The target is a LytR/AlgR family response regulator transcription factor from Cyclobacteriaceae, possibly a single domain of the full protein. Its binding site comprised the N-terminal stretch and a nearby strand, loop and helix, with both nonpolar and acidic side chains.

Target sequence: MPVPIYDILFLKADGLYTKVYTKTKTYVIRDILKDVLGDLPSSSFVRVHKSYLVNIKHINSFNSKELIIEDHTIPIRRGFYRELHQLTEIK

The starting binder was a helical minibinder of 67 residues: MSEVERLRAEIRRVVEELRSEPGASLQVFRFARRQLESEDPGTLRETLEALRRYLAEARERRRRAAQ

Predicted starting complex, target first:
């Protein structure tokens, strides 16, 4: 099932699989998050947590512990808050 | 530089162009990554041709959507 990369909100690691979240559906692919990160444009996708890769263009808000994409709350790794400011131009 | 190395470089170039296409799917990038593991020039040549066709189609879809 084709998933346009710009429709992807974020991706979550699930063992040997990666869950791909879009506005309408969640897809499951048999690849680890590290490999999927390499497939995606680095200008748009960032690994914010050991288990999460997010599309920075879809981030609604964030603080030192987590970010929000639509109705999803996603944890960010320790110290990542300052990096996220640089990538998103959002305070 | 070997034929395999040249073909891989060309494939990577097309993949980079595809990263700027809104309609390009995750599946095509996963396909390219897997095919780049091949050491067979025939496989790499077929892959390059398929990706070039896919890129042309993606660009055409974008042009139609912009009209």
């Amino acid at each position: 099932m084709p998933v346009p990369i710009y429709d992807i909100l974020f991706l979550k690691a699930d063992g040997l699989y990666t869950k791909v979240y879009t506005k309408t559906k969640t897809y499951v692919i048999r690849d680890i998050l590290k490999d999927v990160l390499g497939d995606l444009p680095s200008s748009s996708f960032v690994r914010v947590h050991k288990s999460y890769l997010v599309n920075i263009k879809h981030i609604n808000s964030f603080n030192s512990k987590e970010l929000i994409i639509e109705d999803h709350t996603i944890p960010i790794r320790r110290g990542f808050y300052r990096e996220l400011h640089q990538l998103t131009e959002i305070k | 530089m070997s034929e395999v190395e040249r073909l891989r470089a060309e494939i990577r170039r097309v993949v980079e162009e595809l990263r700027s296409e809104p309609g390009a799917s995750l599946q095509v990038f996963r396909f390219a990554r897997r095919q780049l593991e091949s050491e067979d020039p025939g496989t790499l040549r077929e892959t390059l041709e398929a990706l070039r066709r896919y890129l042309a189609e993606a660009r055409e879809r974008r042009r139609r959507a912009a009209q």

All structures and binding outcomes here were predicted by a model rather than measured. Each design was made from the best one so far, called the parent, and compared with it. Mutated residues always belong to the binder.

The first design changed Gln27 to Tyr and Arg30 to Asn in the second helix. Gln27 had hydrogen-bonded to the backbone of target Met1 and Val3 and rested on Pro2, while Arg30 had lain against target Ile29 and formed a salt bridge with Asp31. Predicted binding was sharply reduced, and the binder could not be placed reliably. Losing either the amide's hydrogen bonds or the positive charge could have been responsible.

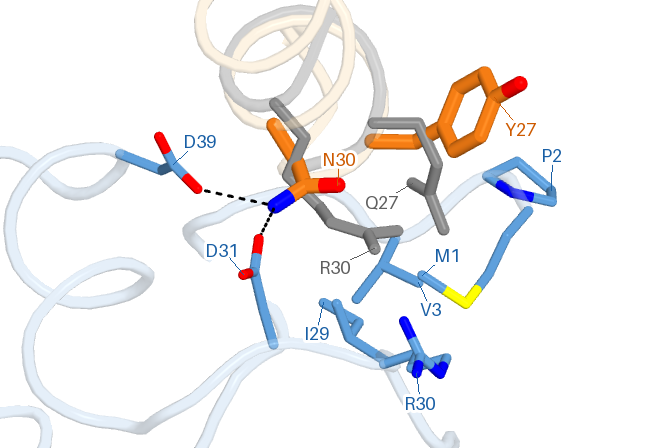
Gln27 to Tyr and Arg30 to Asn, with old side chains in gray, new ones in orange, and target residues including Met1, Val3 and Asp31 in blue. Throughout, dashed lines are the polar contacts of just the one model drawn; only those that persist from model to model count as bonds in the text.

Ala50 to Ser and Ala58 to Gln altered two third-helix residues that had no lasting contact with the target. The pair was predicted to be harmless. Neither new side chain engaged the target, which probably explained the tolerance.

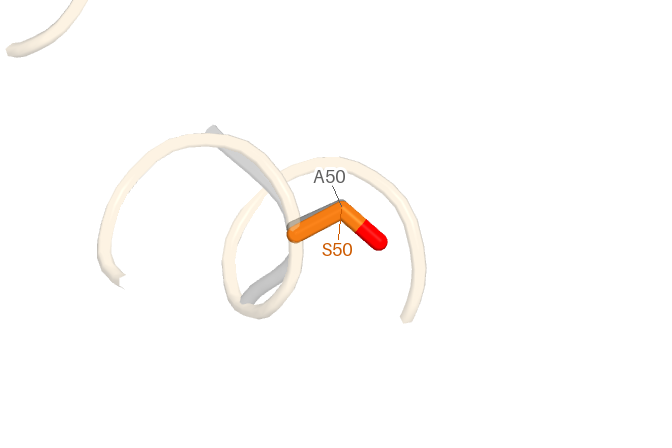
Ala50 to Ser, with no target residue near enough to draw.

Arg30 to Lys was combined with Arg34 to Ile. Both arginines had formed salt bridges with target Asp31. The modelled interaction got much weaker, with no dependable bound arrangement. Lysine kept a charge but lacked arginine's broad hydrogen-bonding group, and isoleucine was uncharged, so either may have left Asp31 poorly partnered.

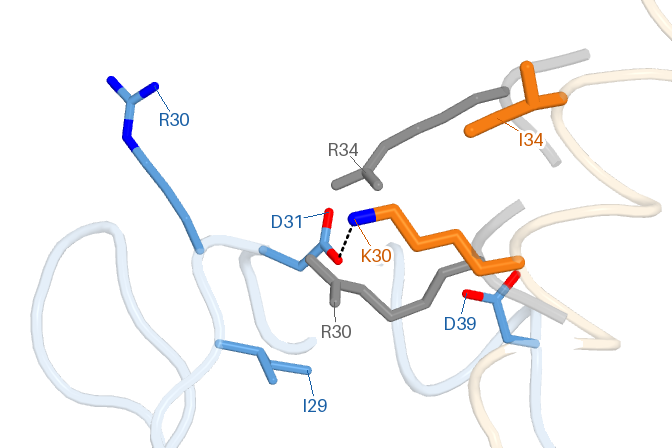
Arg30 to Lys and Arg34 to Ile beside target Ile29, Asp31 and Asp39.

Next came Gln27 to Asn and Phe29 to Trp. Gln27 had held the target's N-terminal backbone, and Phe29 had leaned on target Ile5 and Asp39. These mutations were predicted to be very harmful, leaving the binder's position uncertain. Although both were conservative, the shorter amide may have fallen short of its partners, or the larger ring may not have fitted.

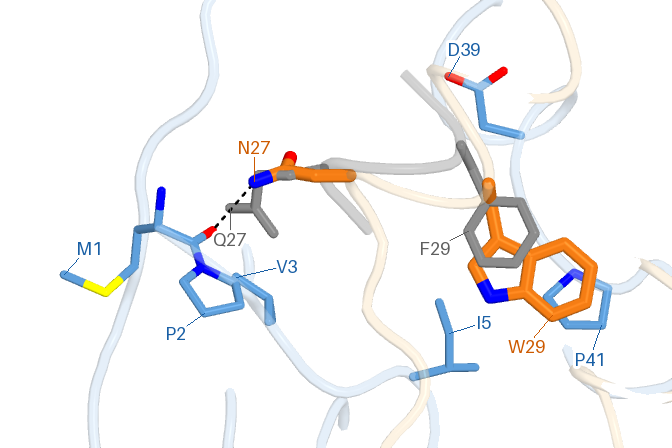
Gln27 to Asn and Phe29 to Trp near target Met1, Val3, Ile5 and Asp39.

Arg61 to Ala removed a third-helix charge that had no steady partner on the target. Predicted binding was essentially unchanged. The alanine also stayed clear of the target, and the starting binder remained the parent.

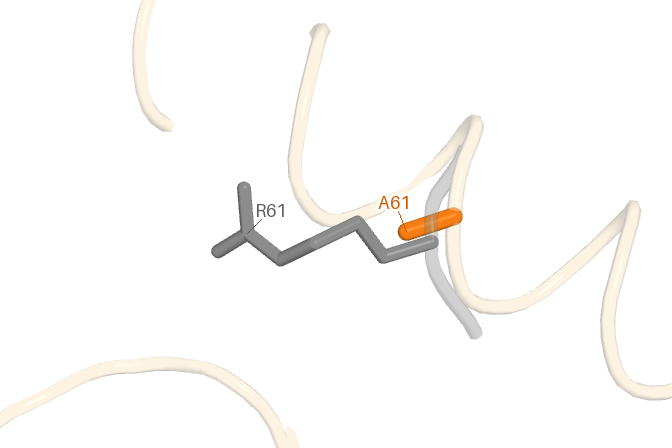
Arg61 to Ala, with the target too distant to appear.

Arg61 to Ala was then paired with Arg19 to Lys. From the first helix, Arg19 had hydrogen-bonded to the backbone of target Gly38 and touched Pro41. The modelled interaction got stronger, and this design became the parent. Lys19 gave up that hydrogen bond and lay against Leu40 and Pro41, while Ala61 remained out of contact. Since Ala61 alone had made little difference, the lysine was the likelier cause, perhaps because its hydrocarbon stem suited this nonpolar patch.

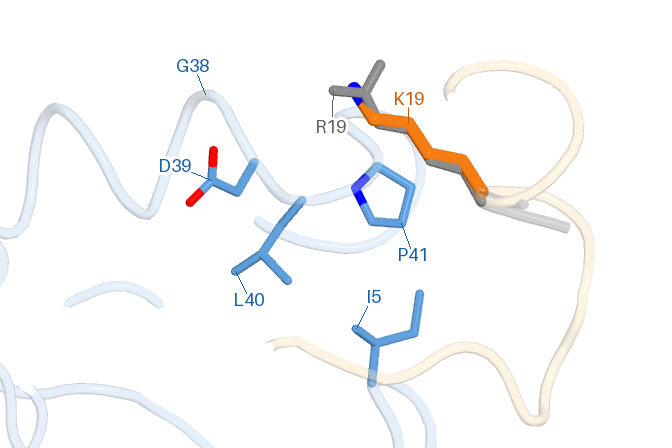
Arg19 to Lys alongside target Gly38, Leu40 and Pro41.

Arg30 to Phe, made alone, replaced the side chain that had touched target Ile29 and paired with Asp31. Predicted binding fell steeply, and no trustworthy complex emerged. A ring could in principle cover Ile29 but could not form a salt bridge, suggesting that this position needed more than nonpolar bulk.

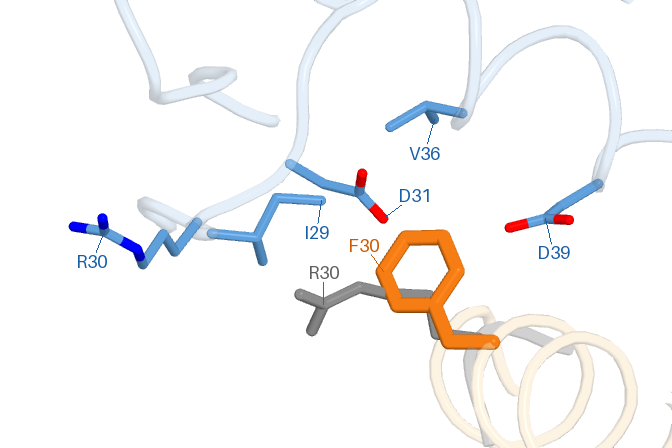
Arg30 to Phe near target Ile29 and Asp31.

Leu26 to Val shortened a second-helix residue that had contacted target Ile8 and Leu40 and shared a backbone hydrogen bond with Val3. This was predicted to be highly harmful, and the model could not settle on a binding mode. Valine branches closer to the backbone and reaches less far, so it probably fitted this nonpolar surface poorly.

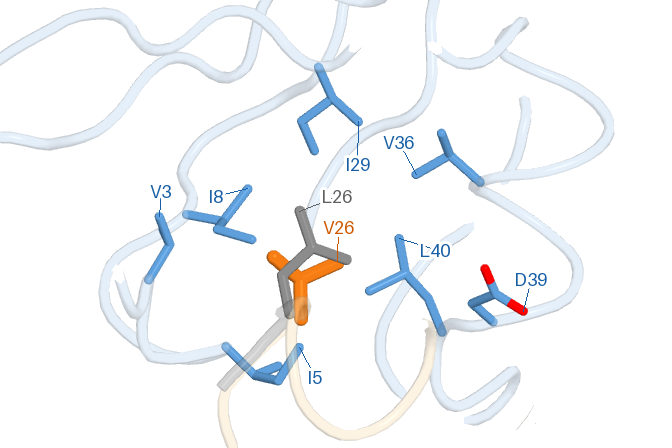
Leu26 to Val among target Val3, Ile5, Ile8 and Leu40.

Another design carried Pro22 to Glu and Arg33 to Met. Pro22, in the loop between the first two helices, had only grazed target Pro4 and Tyr6. Arg33, in the second helix, had formed salt bridges with target Asp31 and Asp39. The modelled interaction became far weaker, and the docking was unreliable. Lost charge pairing was a plausible cause, though replacing proline could also have loosened the loop.

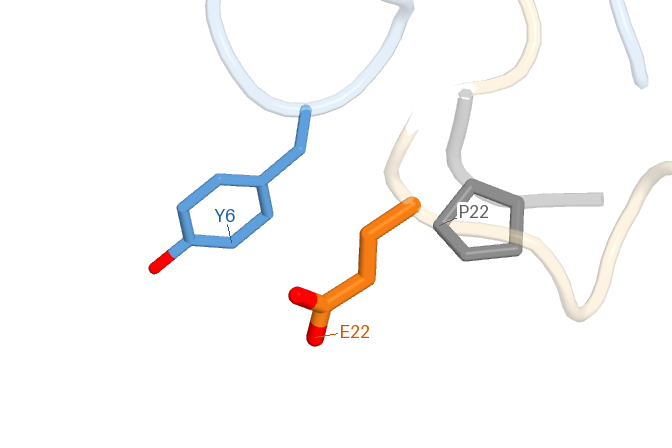
Pro22 to Glu next to target Tyr6.

Ala58 to Gln, at a position that had been out of contact, was now made alone. Predicted binding was improved, and the mutation joined Lys19 and Ala61 in the parent. Gln58 made no steady contact either, so the interface did not explain the gain. The same mutation had shown no benefit alongside Ser50 in the starting binder.

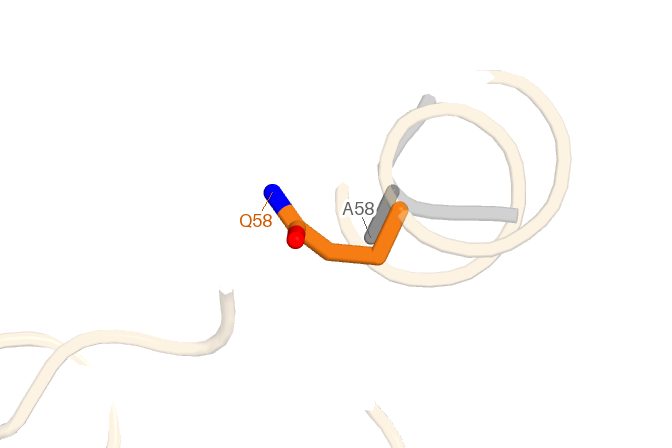
Ala58 to Gln, with no target residue in drawing range.

Ala24 to Asp accompanied Arg30 to Ala. Ala24, in the loop, had shared a backbone hydrogen bond with target Ile5, and Arg30 had engaged target Ile29 and Asp31. The combination was predicted to be severely harmful and gave no credible placement. Alanine could supply neither arginine's reach nor its charge, and the aspartate may also have disturbed the loop.

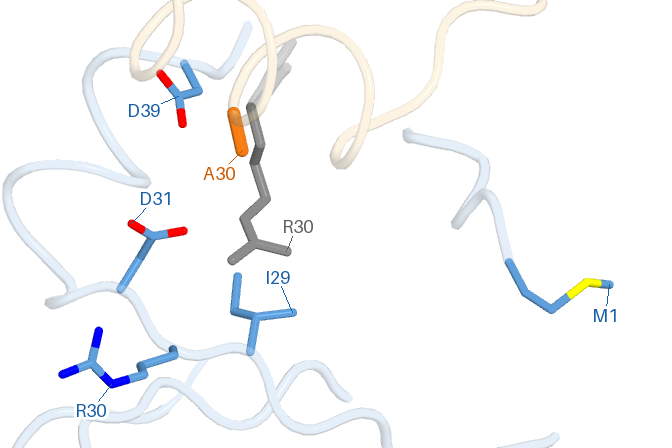
Arg30 to Ala facing target Ile29 and Asp31.

Leu26 to Tyr was tested with Arg30 to His. In this parent, Leu26 had touched target Ile8, Val20 and Leu40, and Arg30 still held its usual partners. Predicted binding was greatly reduced, with the geometry of the complex left in doubt. Tyrosine may have been too bulky, and the shorter, mostly neutral histidine was probably a poor partner for target Asp31.

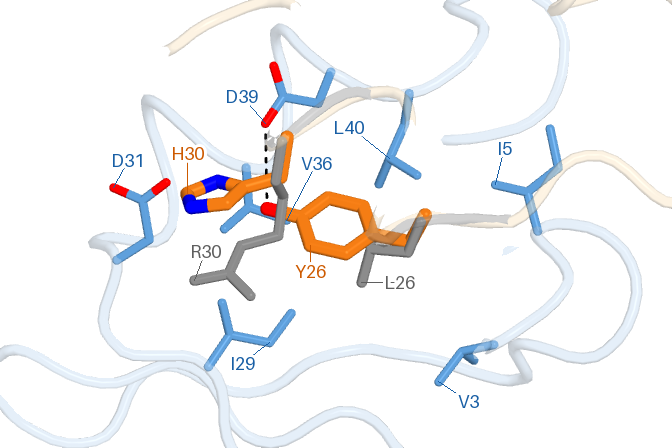
Leu26 to Tyr and Arg30 to His near target Ile29, Asp31 and Leu40.

Phe29 to Lys and Arg33 to His changed neighbors one helical turn apart. Both had rested on target Asp39, with Phe29 also covering Ile5 and Arg33 forming salt bridges to Asp31 and Asp39. A much weaker interaction was modelled, without a well-defined complex. The loss of nonpolar cover, of the salt bridges, or of both could have accounted for it.

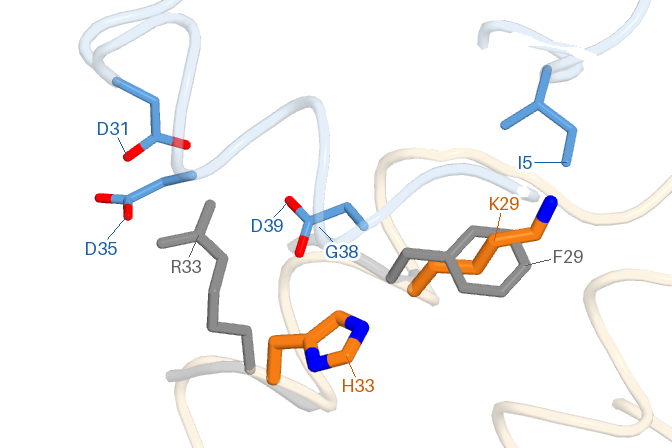
Arg33 to His and Phe29 to Lys, overlaid on the parent's pose, with target Ile5, Asp31 and Asp39.

Lys19 to Trp was made together with Ser25 to Ala. Lys19 had lain against target Leu40 and Pro41, with a backbone hydrogen bond to Tyr6, and Ser25 in the loop had touched target Pro2. The pair was predicted to be helpful, and both were carried forward. Trp19 kept the lysine's contacts, spread onto Asp39 and hydrogen-bonded to its backbone. Ala25 still touched Pro2, while binder Leu26 shifted its contact from target Ile8 to Ile5. The indole's broad face and NH group offered a plausible explanation, but neither mutation was tested alone.

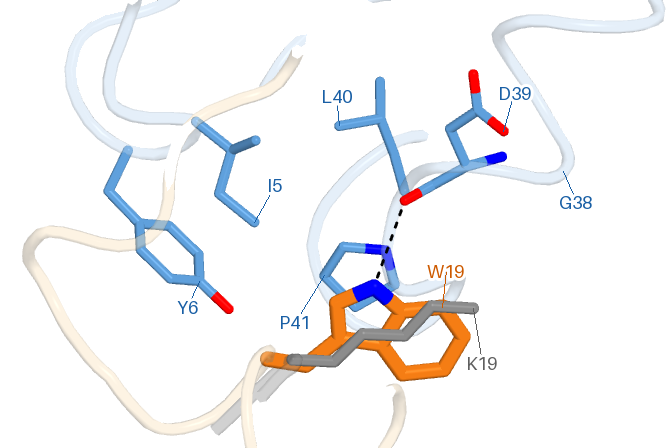
Lys19 to Trp beside target Tyr6, Asp39, Leu40 and Pro41.

Leu26 to Asn and Phe29 to Lys replaced two residues that had both pressed against target Ile5. Predicted binding dropped heavily, and the binder found no convincing position. Polar side chains were probably ill suited to covering that isoleucine, though their separate effects were unknown.

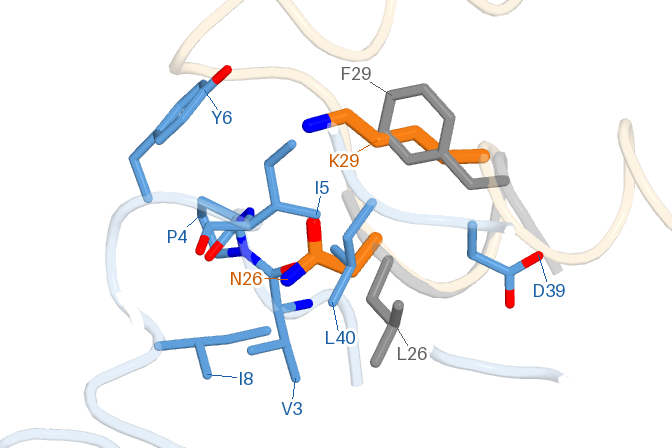
Leu26 to Asn and Phe29 to Lys, superimposed on the parent's pose, near target Val3, Ile5 and Asp39.

Leu26 to Tyr was then made by itself. The leucine had contacted target Ile5 and hydrogen-bonded to Val3 through its backbone. The modelled interaction got far weaker. Tyr26 kept the backbone bond but left Ile5 for Ile29, Val36 and Asp39, hydrogen-bonding to the last, and binder Arg30 lost its contact with target Ile29. The ring apparently crowded its neighbor, and its new contacts did not make up for leucine's fit.

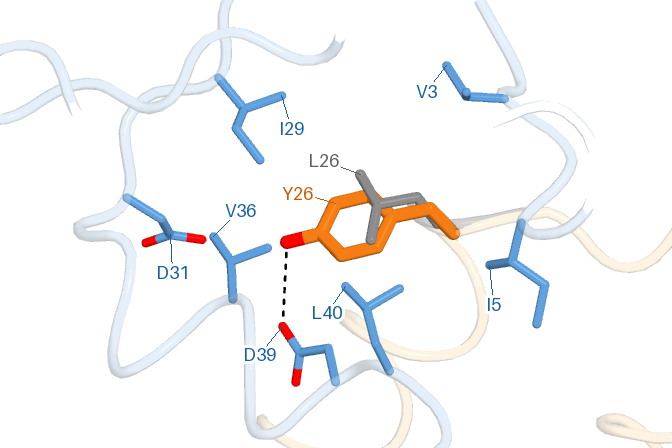
Leu26 to Tyr among target Ile5, Ile29, Val36 and Asp39.

The best design overall differed from the start by Arg19 to Trp, Ser25 to Ala, Ala58 to Gln and Arg61 to Ala. Its predicted binding was greatly improved, and its interface was modelled with confidence.

Final sequence: MSEVERLRAEIRRVVEELWSEPGAALQVFRFARRQLESEDPGTLRETLEALRRYLAEQREARRRAAQ

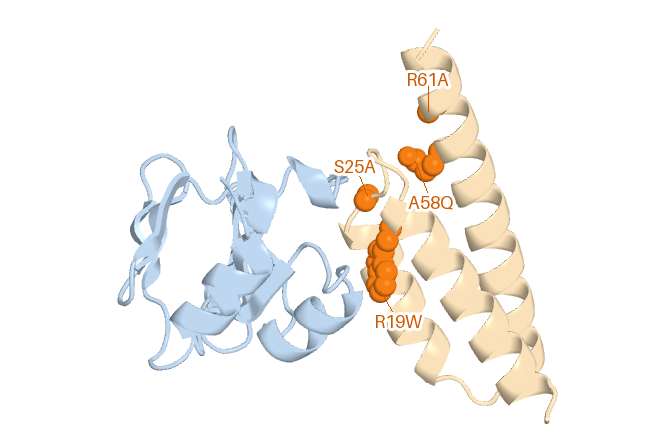
The whole final complex, with the target pale blue, the binder pale orange and side chains that differ from the start as orange spheres.

Overall, the predictions favored a binder that gripped the target's N-terminal backbone through the main chain of Ala24 and Leu26 and through Gln27. Position 26 wanted leucine's size and shape, as both valine and tyrosine were predicted to be very harmful alone. Phe29 helped cover target Ile5, and Arg30, Arg33 and Arg34 met the acidic patch of target Asp31 and Asp39. Of those arginines, only Arg30 was mutated alone, and the case for keeping the others, Gln27 and Phe29 rested on paired mutations and modelled contacts.

The favored first helix offered nonpolar surface at position 19 to target Leu40 and Pro41, best as tryptophan alongside Ala25, while the third helix tolerated the substitutions tried. The predictions argued against removing positive charge opposite the aspartates, placing polar groups over target Ile5, or resizing the side chain at position 26.